# Mutating a minibinder against a HEPN domain-containing protein

A tyrosine at the end of a helix is the landmark of this site on the target, a HEPN domain-containing protein. Before it runs a helical stretch rich in glutamates, and after it comes a loop that begins with leucine, proline and isoleucine. The binder is an 82-residue miniprotein.

Target sequence: MKEAELLNERSKKFLKEAEDDIKKGFWDLAAFHLEQALQLKLKFLLAKKIGYFSKTHLLSELLREVKKVFPSLSKSLLKEKEKVEELELAYTGARYLPIKYSKEDVKKLLEFVKKAFREVEKHEG

Starting binder: SSNSVSFSSPAGRAARRVLLKALYLLESGDENATEESFERLERELEQAREEFDPEDPSNRAVFEHARAALEELRRRAAEARQ

The two are predicted to dock like this:
Amino acid sequence: MKEAELLNERSKKFLKEAEDDIKKGFWDLAAFHLEQALQLKLKFLLAKKIGYFSKTHLLSELLREVKKVFPSLSKSLLKEKEKVEELELAYTGARYLPIKYSKEDVKKLLEFVKKAFREVEKHEG
Amino acid sequence: SSNSVSFSSPAGRAARRVLLKALYLLESGDENATEESFERLERELEQAREEFDPEDPSNRAVFEHARAALEELRRRAAEARQ
Repeated sequence: MKEAELLNERSKKFLKEAEDDIKKGFWDLAAFHLEQALQLKLKFLLAKKIGYFSKTHLLSELLREVKKVFPSLSKSLLKEKEKVEELELAYTGARYLPIKYSKEDVKKLLEFVKKAFREVEKHEG
Repeated sequence: SSNSVSFSSPAGRAARRVLLKALYLLESGDENATEESFERLERELEQAREEFDPEDPSNRAVFEHARAALEELRRRAAEARQ
């Protein structure tokens, strides 16, 4: 429970960091922080509602876990599966992949993550 | 700057699928991350590239970056086996 609240606090902090990165024009760093924000937010939801989460850093695996408890949330987010894949590349692939994100990519990812935060908040209670 | 590669195009989505498969192989461990698995993914990437107009600079950039990324992932998988 305390652990879940720390995850939520960190997730919100990463979202604010991504918004600041965007203001500074750091597109790749923004995408990285957006992935961290969503990853931690999903882990927070799982920790709060069922008491555990997988240690995976793959968003697709986390969304499969979310589907078991909150199938409508998982379906809503996976309607934009391409955004999930872009976020996975921004974090998990950053160690290996010379991929750069544009301002337009990052703006779309920000909108997606903000929507995801609102959808998660509907299920926190 | 603006020398970034967008993966939202049809070419970008095709290349991204191959790269995600390669990343998943590397993350899943030694038994699945074989030279044969990466050789298959390299063929898959080349087949995907052939379906797109090479005279479009964004298609070229996407597949050039994807090929380099796949080579790096293959090298990392080989190192992990040693």

At the start, binder helix 1 lies along the target's Glu82, Glu85, Glu86, Leu89 and Thr92 and reaches the landmark, Tyr96. Helix 3 meets target Tyr96 and Leu97, while the binder's N-terminal loop rests on target Ile99 and Lys100. All structures and outcomes here come from computation, not experiment. Each variant is made from the running best and compared with it.

## V5I/A69M/E72Q

According to the prediction, V5I/A69M/E72Q binds about as well as the starting design, which remains the running best. In binder helix 3, Ala69 touches target Leu97, and the longer methionine also reaches Pro98 and Ile99. Binder positions 5 and 72 still only graze target Lys100 and Tyr96, respectively. The added nonpolar contact brings no net benefit in this combination.

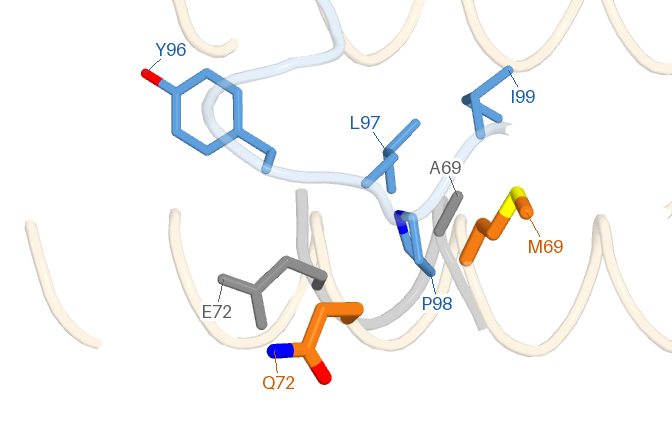
A69M and E72Q near target Tyr96, Leu97, Pro98 and Ile99, with old side chains gray, new ones orange and target residues blue. Dashes in these pictures mark polar contacts in a single prediction; some don't hold up in repeat predictions, and the text doesn't count them.

## L23F

Predicted affinity decreases following L23F. Leu23, in binder helix 1, fits against target Thr92, Gly93 and Tyr96, whereas the phenylalanine variant cannot be placed reliably. Packing against glycine brings a side chain close to the backbone, so a rigid ring may lack room. Leucine stays.

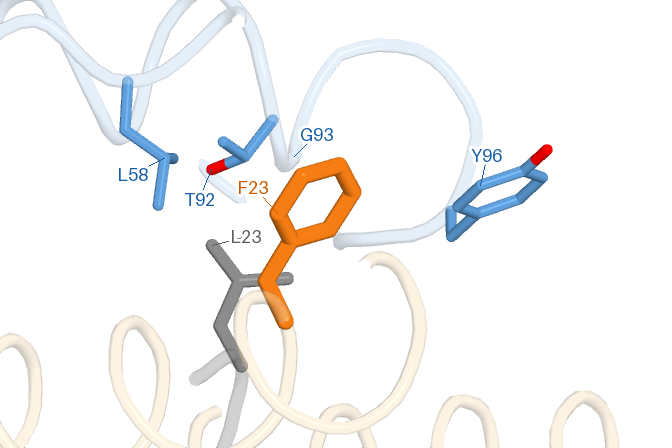
L23F with target Leu58, Thr92, Gly93 and Tyr96.

## Y24R/H65Q

For Y24R/H65Q, the computed affinity is an improvement over the running best. In binder helix 1, Tyr24 rests on target Leu58; arginine instead makes a hydrogen bond to Ser60 and a salt bridge with Glu88. In helix 3, His65 only brushes target Pro98, and glutamine finds no lasting contact. A positive charge beside an acidic helix is a plausible source of the gain, although neither mutation is tested alone. Both are carried forward.

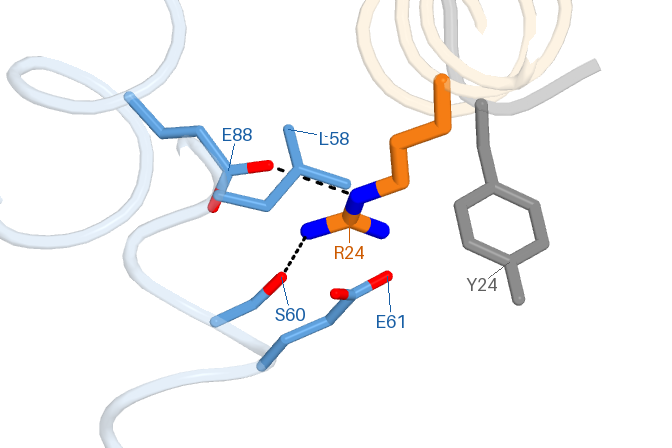
Y24R with target Leu58, Ser60, Glu61 and Glu88.

## R16M/R24Y

Once R16M/R24Y is made, the modelled interaction is roughly preserved, and the running best is unchanged. In binder helix 1, Met16 still lies against target Glu85 and Glu86 but lacks arginine's salt bridges to them. The restored Tyr24 contacts target Leu58 and replaces the salt bridge to Glu88 with a hydrogen bond. Binder Ser6 also gains a hydrogen bond to target Asp105, so the new contacts may offset the lost charge pairs.

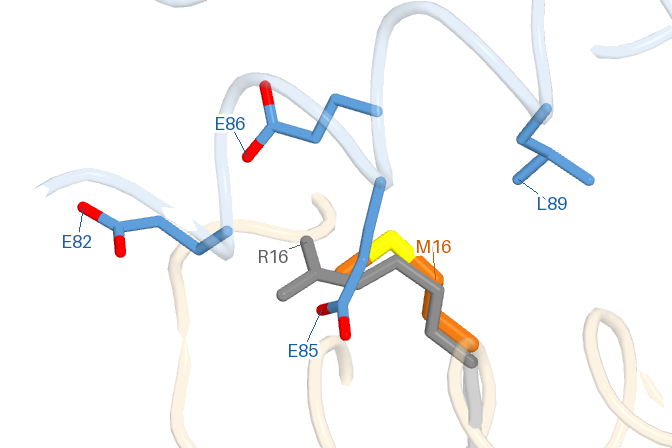
R16M with target Glu82, Glu85, Glu86 and Leu89.

## S6D/R24K

The S6D/R24K variant is expected to bind less tightly than the running best and is set aside. It has no dependable pose, so explanations are tentative. Lysine keeps the charge of binder Arg24 but may not engage target Ser60 and Glu88 together. In the binder's loop, Asp6 may repel target Asp105, which serine lightly touches.

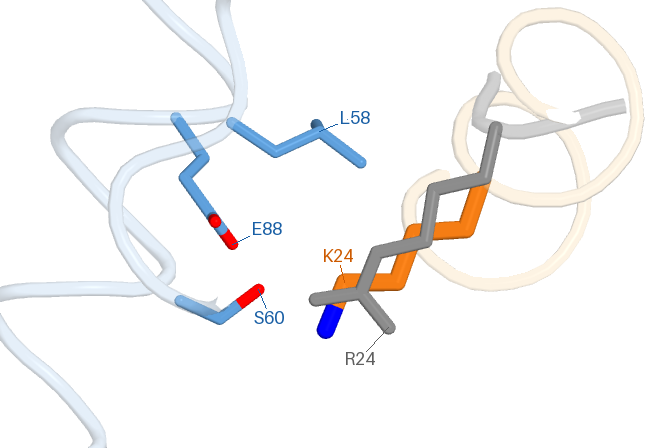
R24K with target Leu58, Ser60 and Glu88.

## V5E/S8E/L20M

According to the prediction, V5E/S8E/L20M binds far worse than the running best, and it is dropped. Binder loop residues Val5 and Ser8 sit near target Asp105 and Glu86, respectively, so glutamates there could bring like charges together. In helix 1, methionine may also disturb the fit of Leu20 against target Glu85 and Glu88. No trustworthy complex emerges to separate these possibilities.

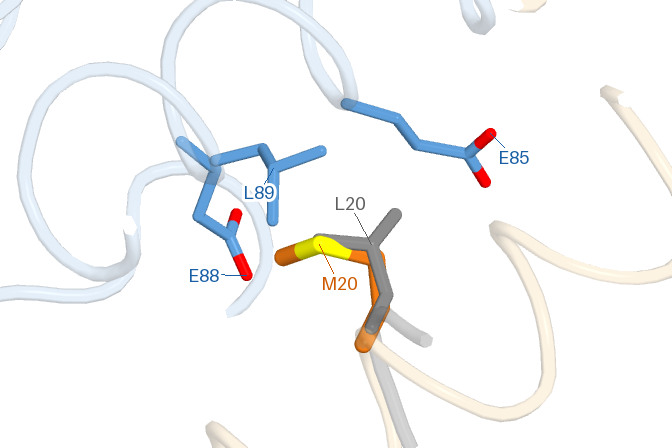
L20M with target Glu85, Glu88 and Leu89.

## N3L

Predicted affinity is essentially maintained following N3L, and the running best stands. Asn3, in the binder's loop, skims target Lys100, and leucine only skims Pro98 and Lys100. A hydrophobic side chain probably buries too little here to matter. Binder Glu27 loses a salt bridge with target Arg95 at no evident cost.

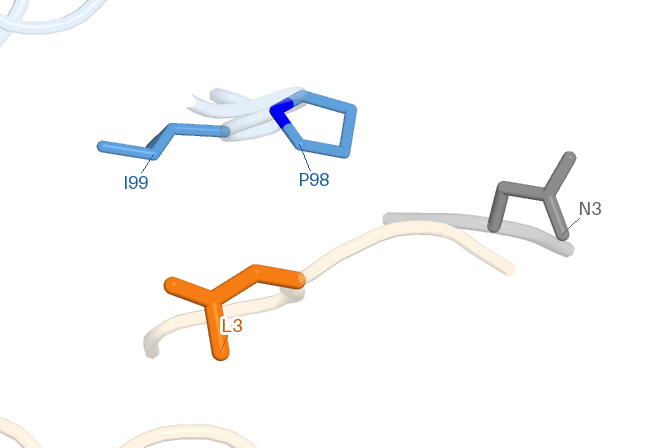
N3L near target Pro98 and Ile99, with the old binder laid onto the new pose.

## R13Y/L23F

For R13Y/L23F, the computed affinity declines from the running best, and neither mutation is kept. In binder helix 1, Arg13 lies against target Glu82, and Leu23 against Thr92, Gly93 and Tyr96. Where the aromatic replacements would sit is uncertain. Since L23F is unfavorable alone, this variant says little about tyrosine at position 13.

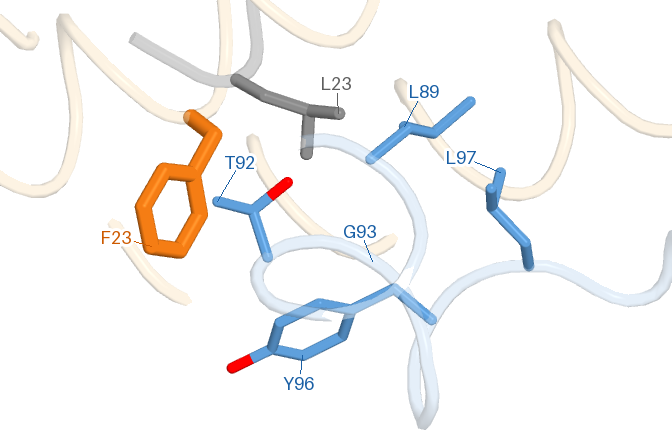
L23F with target Leu89, Thr92, Gly93, Tyr96 and Leu97.

## S6H/R76Q

Once S6H/R76Q is made, the predicted interaction stays about as strong as in the running best, so the pair is not adopted. Binder Ser6 hardly reaches target Asp105, while histidine settles against Lys100 and Ser102. In helix 3, Gln76 contacts target Tyr96 as arginine does, suggesting that this contact needs no positive charge.

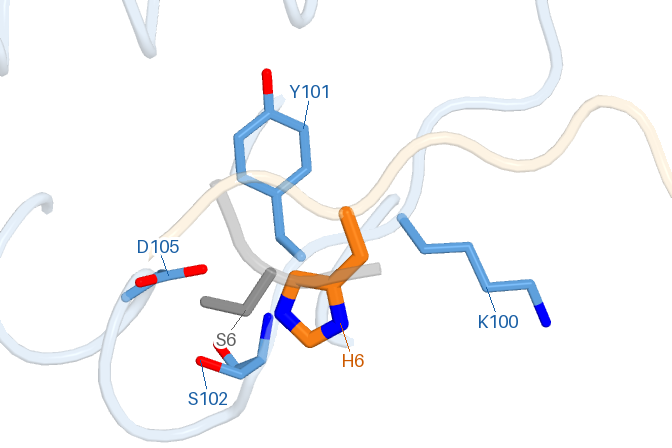
S6H near target Lys100, Tyr101, Ser102 and Asp105, with the old binder laid onto the new pose.

## L20F

The L20F variant is expected to bind less tightly than the running best. Binder Leu20 sits against target Glu85 and Glu88, whose side chains offer nonpolar carbons below their charged tips. With phenylalanine, no convincing bound arrangement is found, perhaps because the ring is too bulky for the space between the helices. Leucine is retained.

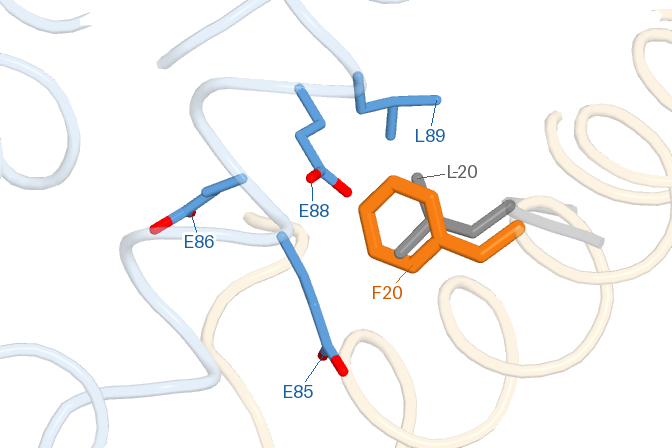
L20F with target Glu85, Glu86, Glu88 and Leu89.

## E72V

According to the prediction, E72V binds far better and becomes the running best. In binder helix 3, Glu72 holds a charged side chain against target Leu97. Valine contacts both Leu97 and Pro98, and probably suits this nonpolar patch because it has no charge to strip of water.

The interface also shifts elsewhere. Binder Val5 gains a backbone-to-backbone hydrogen bond with target Lys100, binder Ser8 a hydrogen bond to target Asp105, and binder Leu19 a contact with target Leu89. Binder Leu23 leaves target Gly93 and Tyr96, and binder Leu26 also leaves Tyr96. The gain may therefore reflect a new seating as well as local packing.

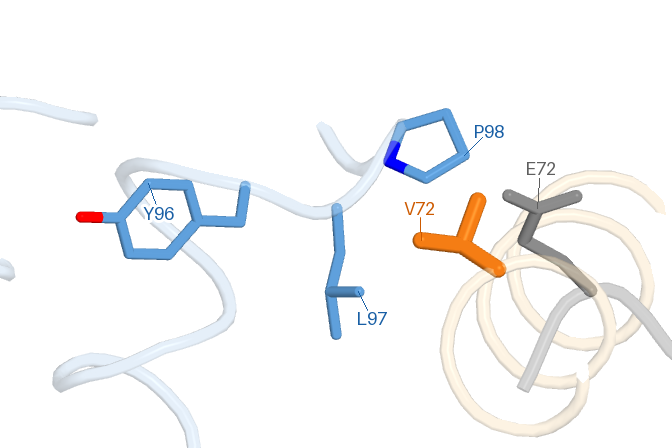
E72V with target Tyr96, Leu97 and Pro98.

## R16F/L19N

Predicted affinity falls sharply following R16F/L19N, and the pair is discarded. Binder position 16 gives up its salt bridges with target Glu85 and Glu86, the phenylalanine lying on Leu89 and Ile99 instead. Nearby in helix 1, polar Asn19 loses leucine's contact with target Leu89 and only grazes Leu97 and Ile99. The hydrogen bonds from binder Val5 and Gln65 to the backbone of target Lys100 also disappear. Either mutation could contribute.

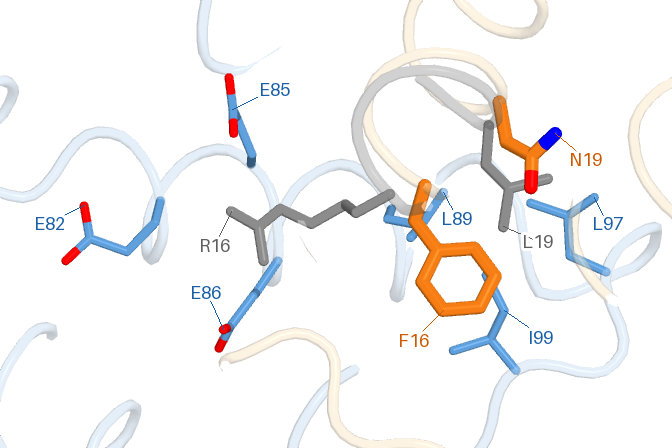
R16F and L19N with target Glu85, Glu86, Leu89, Leu97 and Ile99.

## R13M/A69N

For R13M/A69N, the computed affinity is below that of the running best, which stays. Binder Met13 touches target Glu82 but cannot form arginine's salt bridge, while Asn69 sets a polar amide beside target Leu97. Binder Glu27 regains its salt bridge with target Arg95, but the binder's loop loses hydrogen bonds to target Lys100 and Asp105. The lost pairing with Glu82 and the loosened loop may both matter.

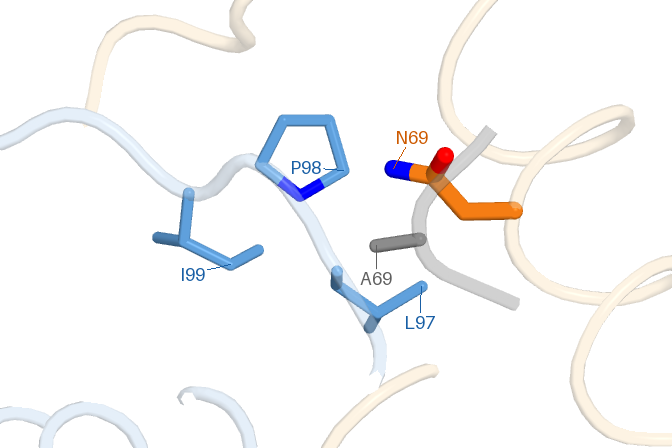
A69N with target Leu97, Pro98 and Ile99.

## V5I/L73H

Once V5I/L73H is made, the modelled interaction is severely undermined, and the variant is rejected. Its position on the target is unresolved. Binder Val5 bonds to target Lys100 through its backbone, which isoleucine could in principle do too. In helix 3, Leu73 lies on target Leu97, making the more polar histidine the likelier culprit, though the pair cannot prove it.

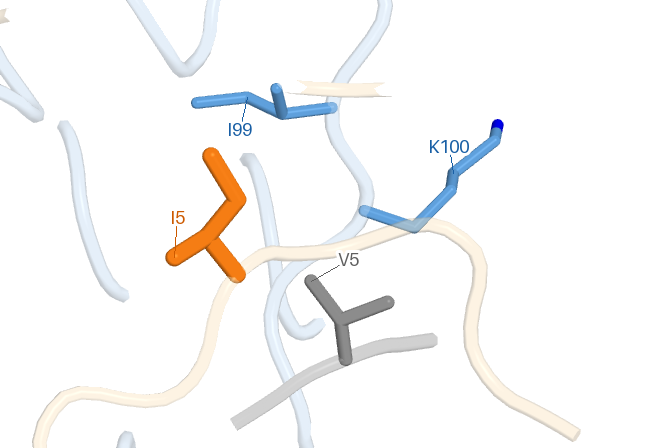
V5I near target Ile99 and Lys100, with the variant laid onto the earlier design's pose.

## R16L

The R16L variant is expected to bind far less tightly than the running best, so arginine stays. Binder Leu16 touches target Leu89 in place of the salt bridges with Glu85 and Glu86, and the binder's loop loses hydrogen bonds to target Lys100 and Asp105. Charge may be only part of the explanation, since methionine is tolerated in the earlier R16M/R24Y. Methionine remains against the glutamates, whereas leucine and phenylalanine both move to Leu89 and may unsettle the loop.

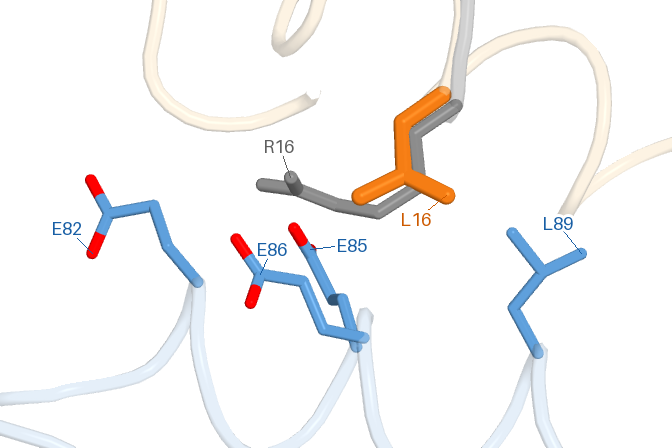
R16L with target Glu82, Glu85, Glu86 and Leu89.

## V5D/R16Y/L73W

According to the prediction, V5D/R16Y/L73W binds far worse than the running best and is not kept. It alters binder Val5 beside target Lys100, removes the charge that binder Arg16 offers target Glu85 and Glu86, and enlarges binder Leu73 next to target Leu97. With no credible pose and several changes at once, the loss cannot be apportioned.

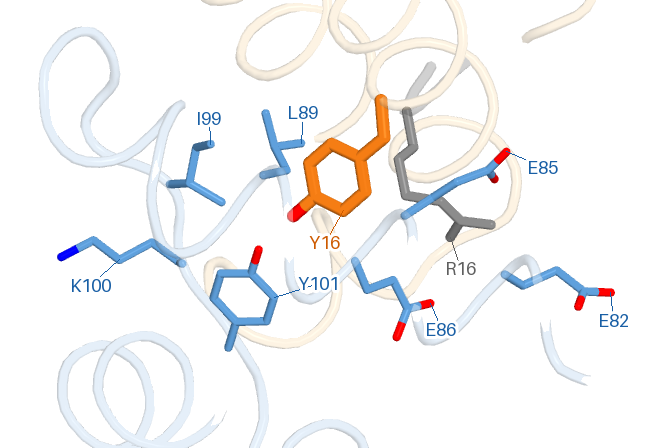
R16Y with target Glu82, Glu85, Glu86, Leu89 and Ile99 to Tyr101.

## R13I

Predicted affinity decreases following R13I, leaving the running best in place. Binder Ile13 still touches target Glu82, but the salt bridge is gone, as is the one between binder Arg16 and target Glu86. Together with the methionine variant, this suggests that packing alone cannot replace the charge at position 13.

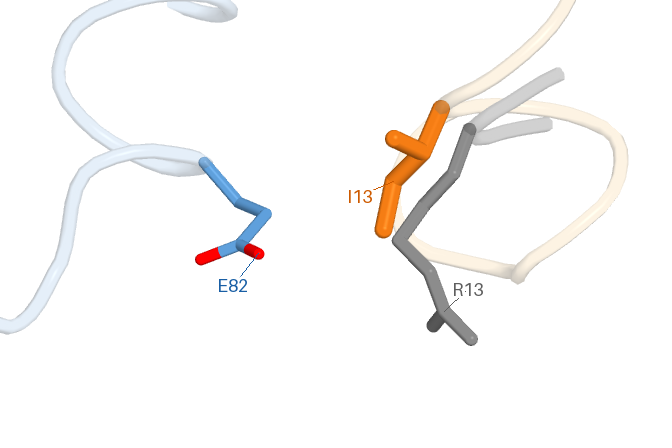
R13I with target Glu82.

## E27M/A69S/R76M

For E27M/A69S/R76M, the computed affinity is a large improvement over the running best, and all three mutations are carried forward. In binder helix 1, Glu27 touches and hydrogen-bonds to target His57; methionine instead lies against Leu58 and Tyr91, which should suit a flexible nonpolar chain. In helix 3, Ser69 keeps alanine's contact with target Leu97. Binder Arg76 only brushes target Thr92 and Tyr96, and Met76 has no persistent partner. The packing of Met27 is the most visible gain, but no variant isolates it.

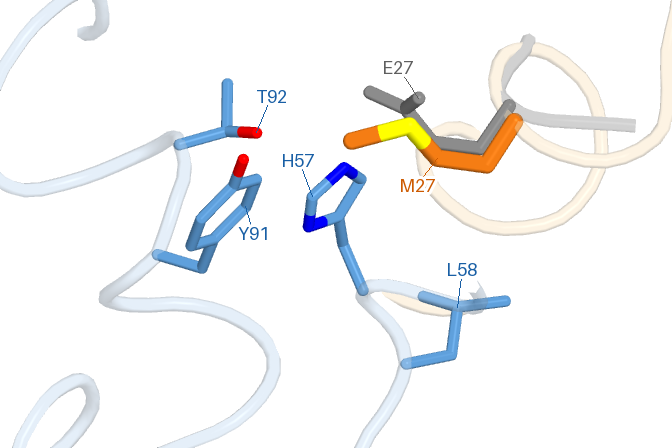
E27M with target His57, Leu58, Tyr91 and Thr92.

## The resulting design: Y24R/E27M/H65Q/A69S/E72V/R76M

The best design overall carries these six mutations. It is predicted to bind far better than the starting binder, and its interface is modelled with confidence.

Final binder: SSNSVSFSSPAGRAARRVLLKALRLLMSGDENATEESFERLERELEQAREEFDPEDPSNRAVFEQARASLEVLRRMAAEARQ

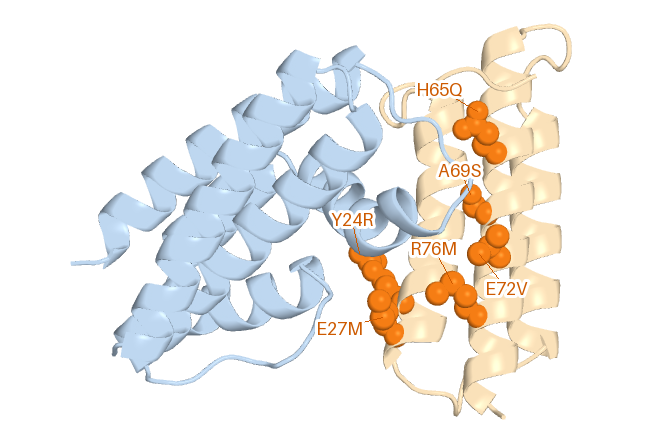
The whole final complex, with the target pale blue, the binder pale orange and side chains that differ from the start as orange spheres.

## What this target wants from a binder

Along the target's acidic helix, the predictions favor arginines: binder Arg13 pairs with target Glu82, Arg16 with Glu82, Glu85 and Glu86, and Arg24 with Glu88. Between them, binder leucines 19, 20 and 23 gather around target Leu89.

On the nonpolar patches, the predictions favor moderately sized hydrophobic side chains: binder Val72 and Leu73 on target Leu97, and probably binder Met27 on target Leu58 and Tyr91. Valine at 72 has the clearest support. The binder's loop adds Phe7 against target Leu89, Ile99 and Tyr101, along with hydrogen bonds to Lys100 and Asp105. Close packing on target Tyr96 appears dispensable.

The predictions argue against phenylalanine at binder positions 20 and 23, and against trading Arg13 or Arg16 for branched hydrophobic residues. Less certainly, because the evidence comes from combined mutations, they also disfavor acidic residues in the N-terminal loop, aromatic rings at 16, and histidine or tryptophan at 73.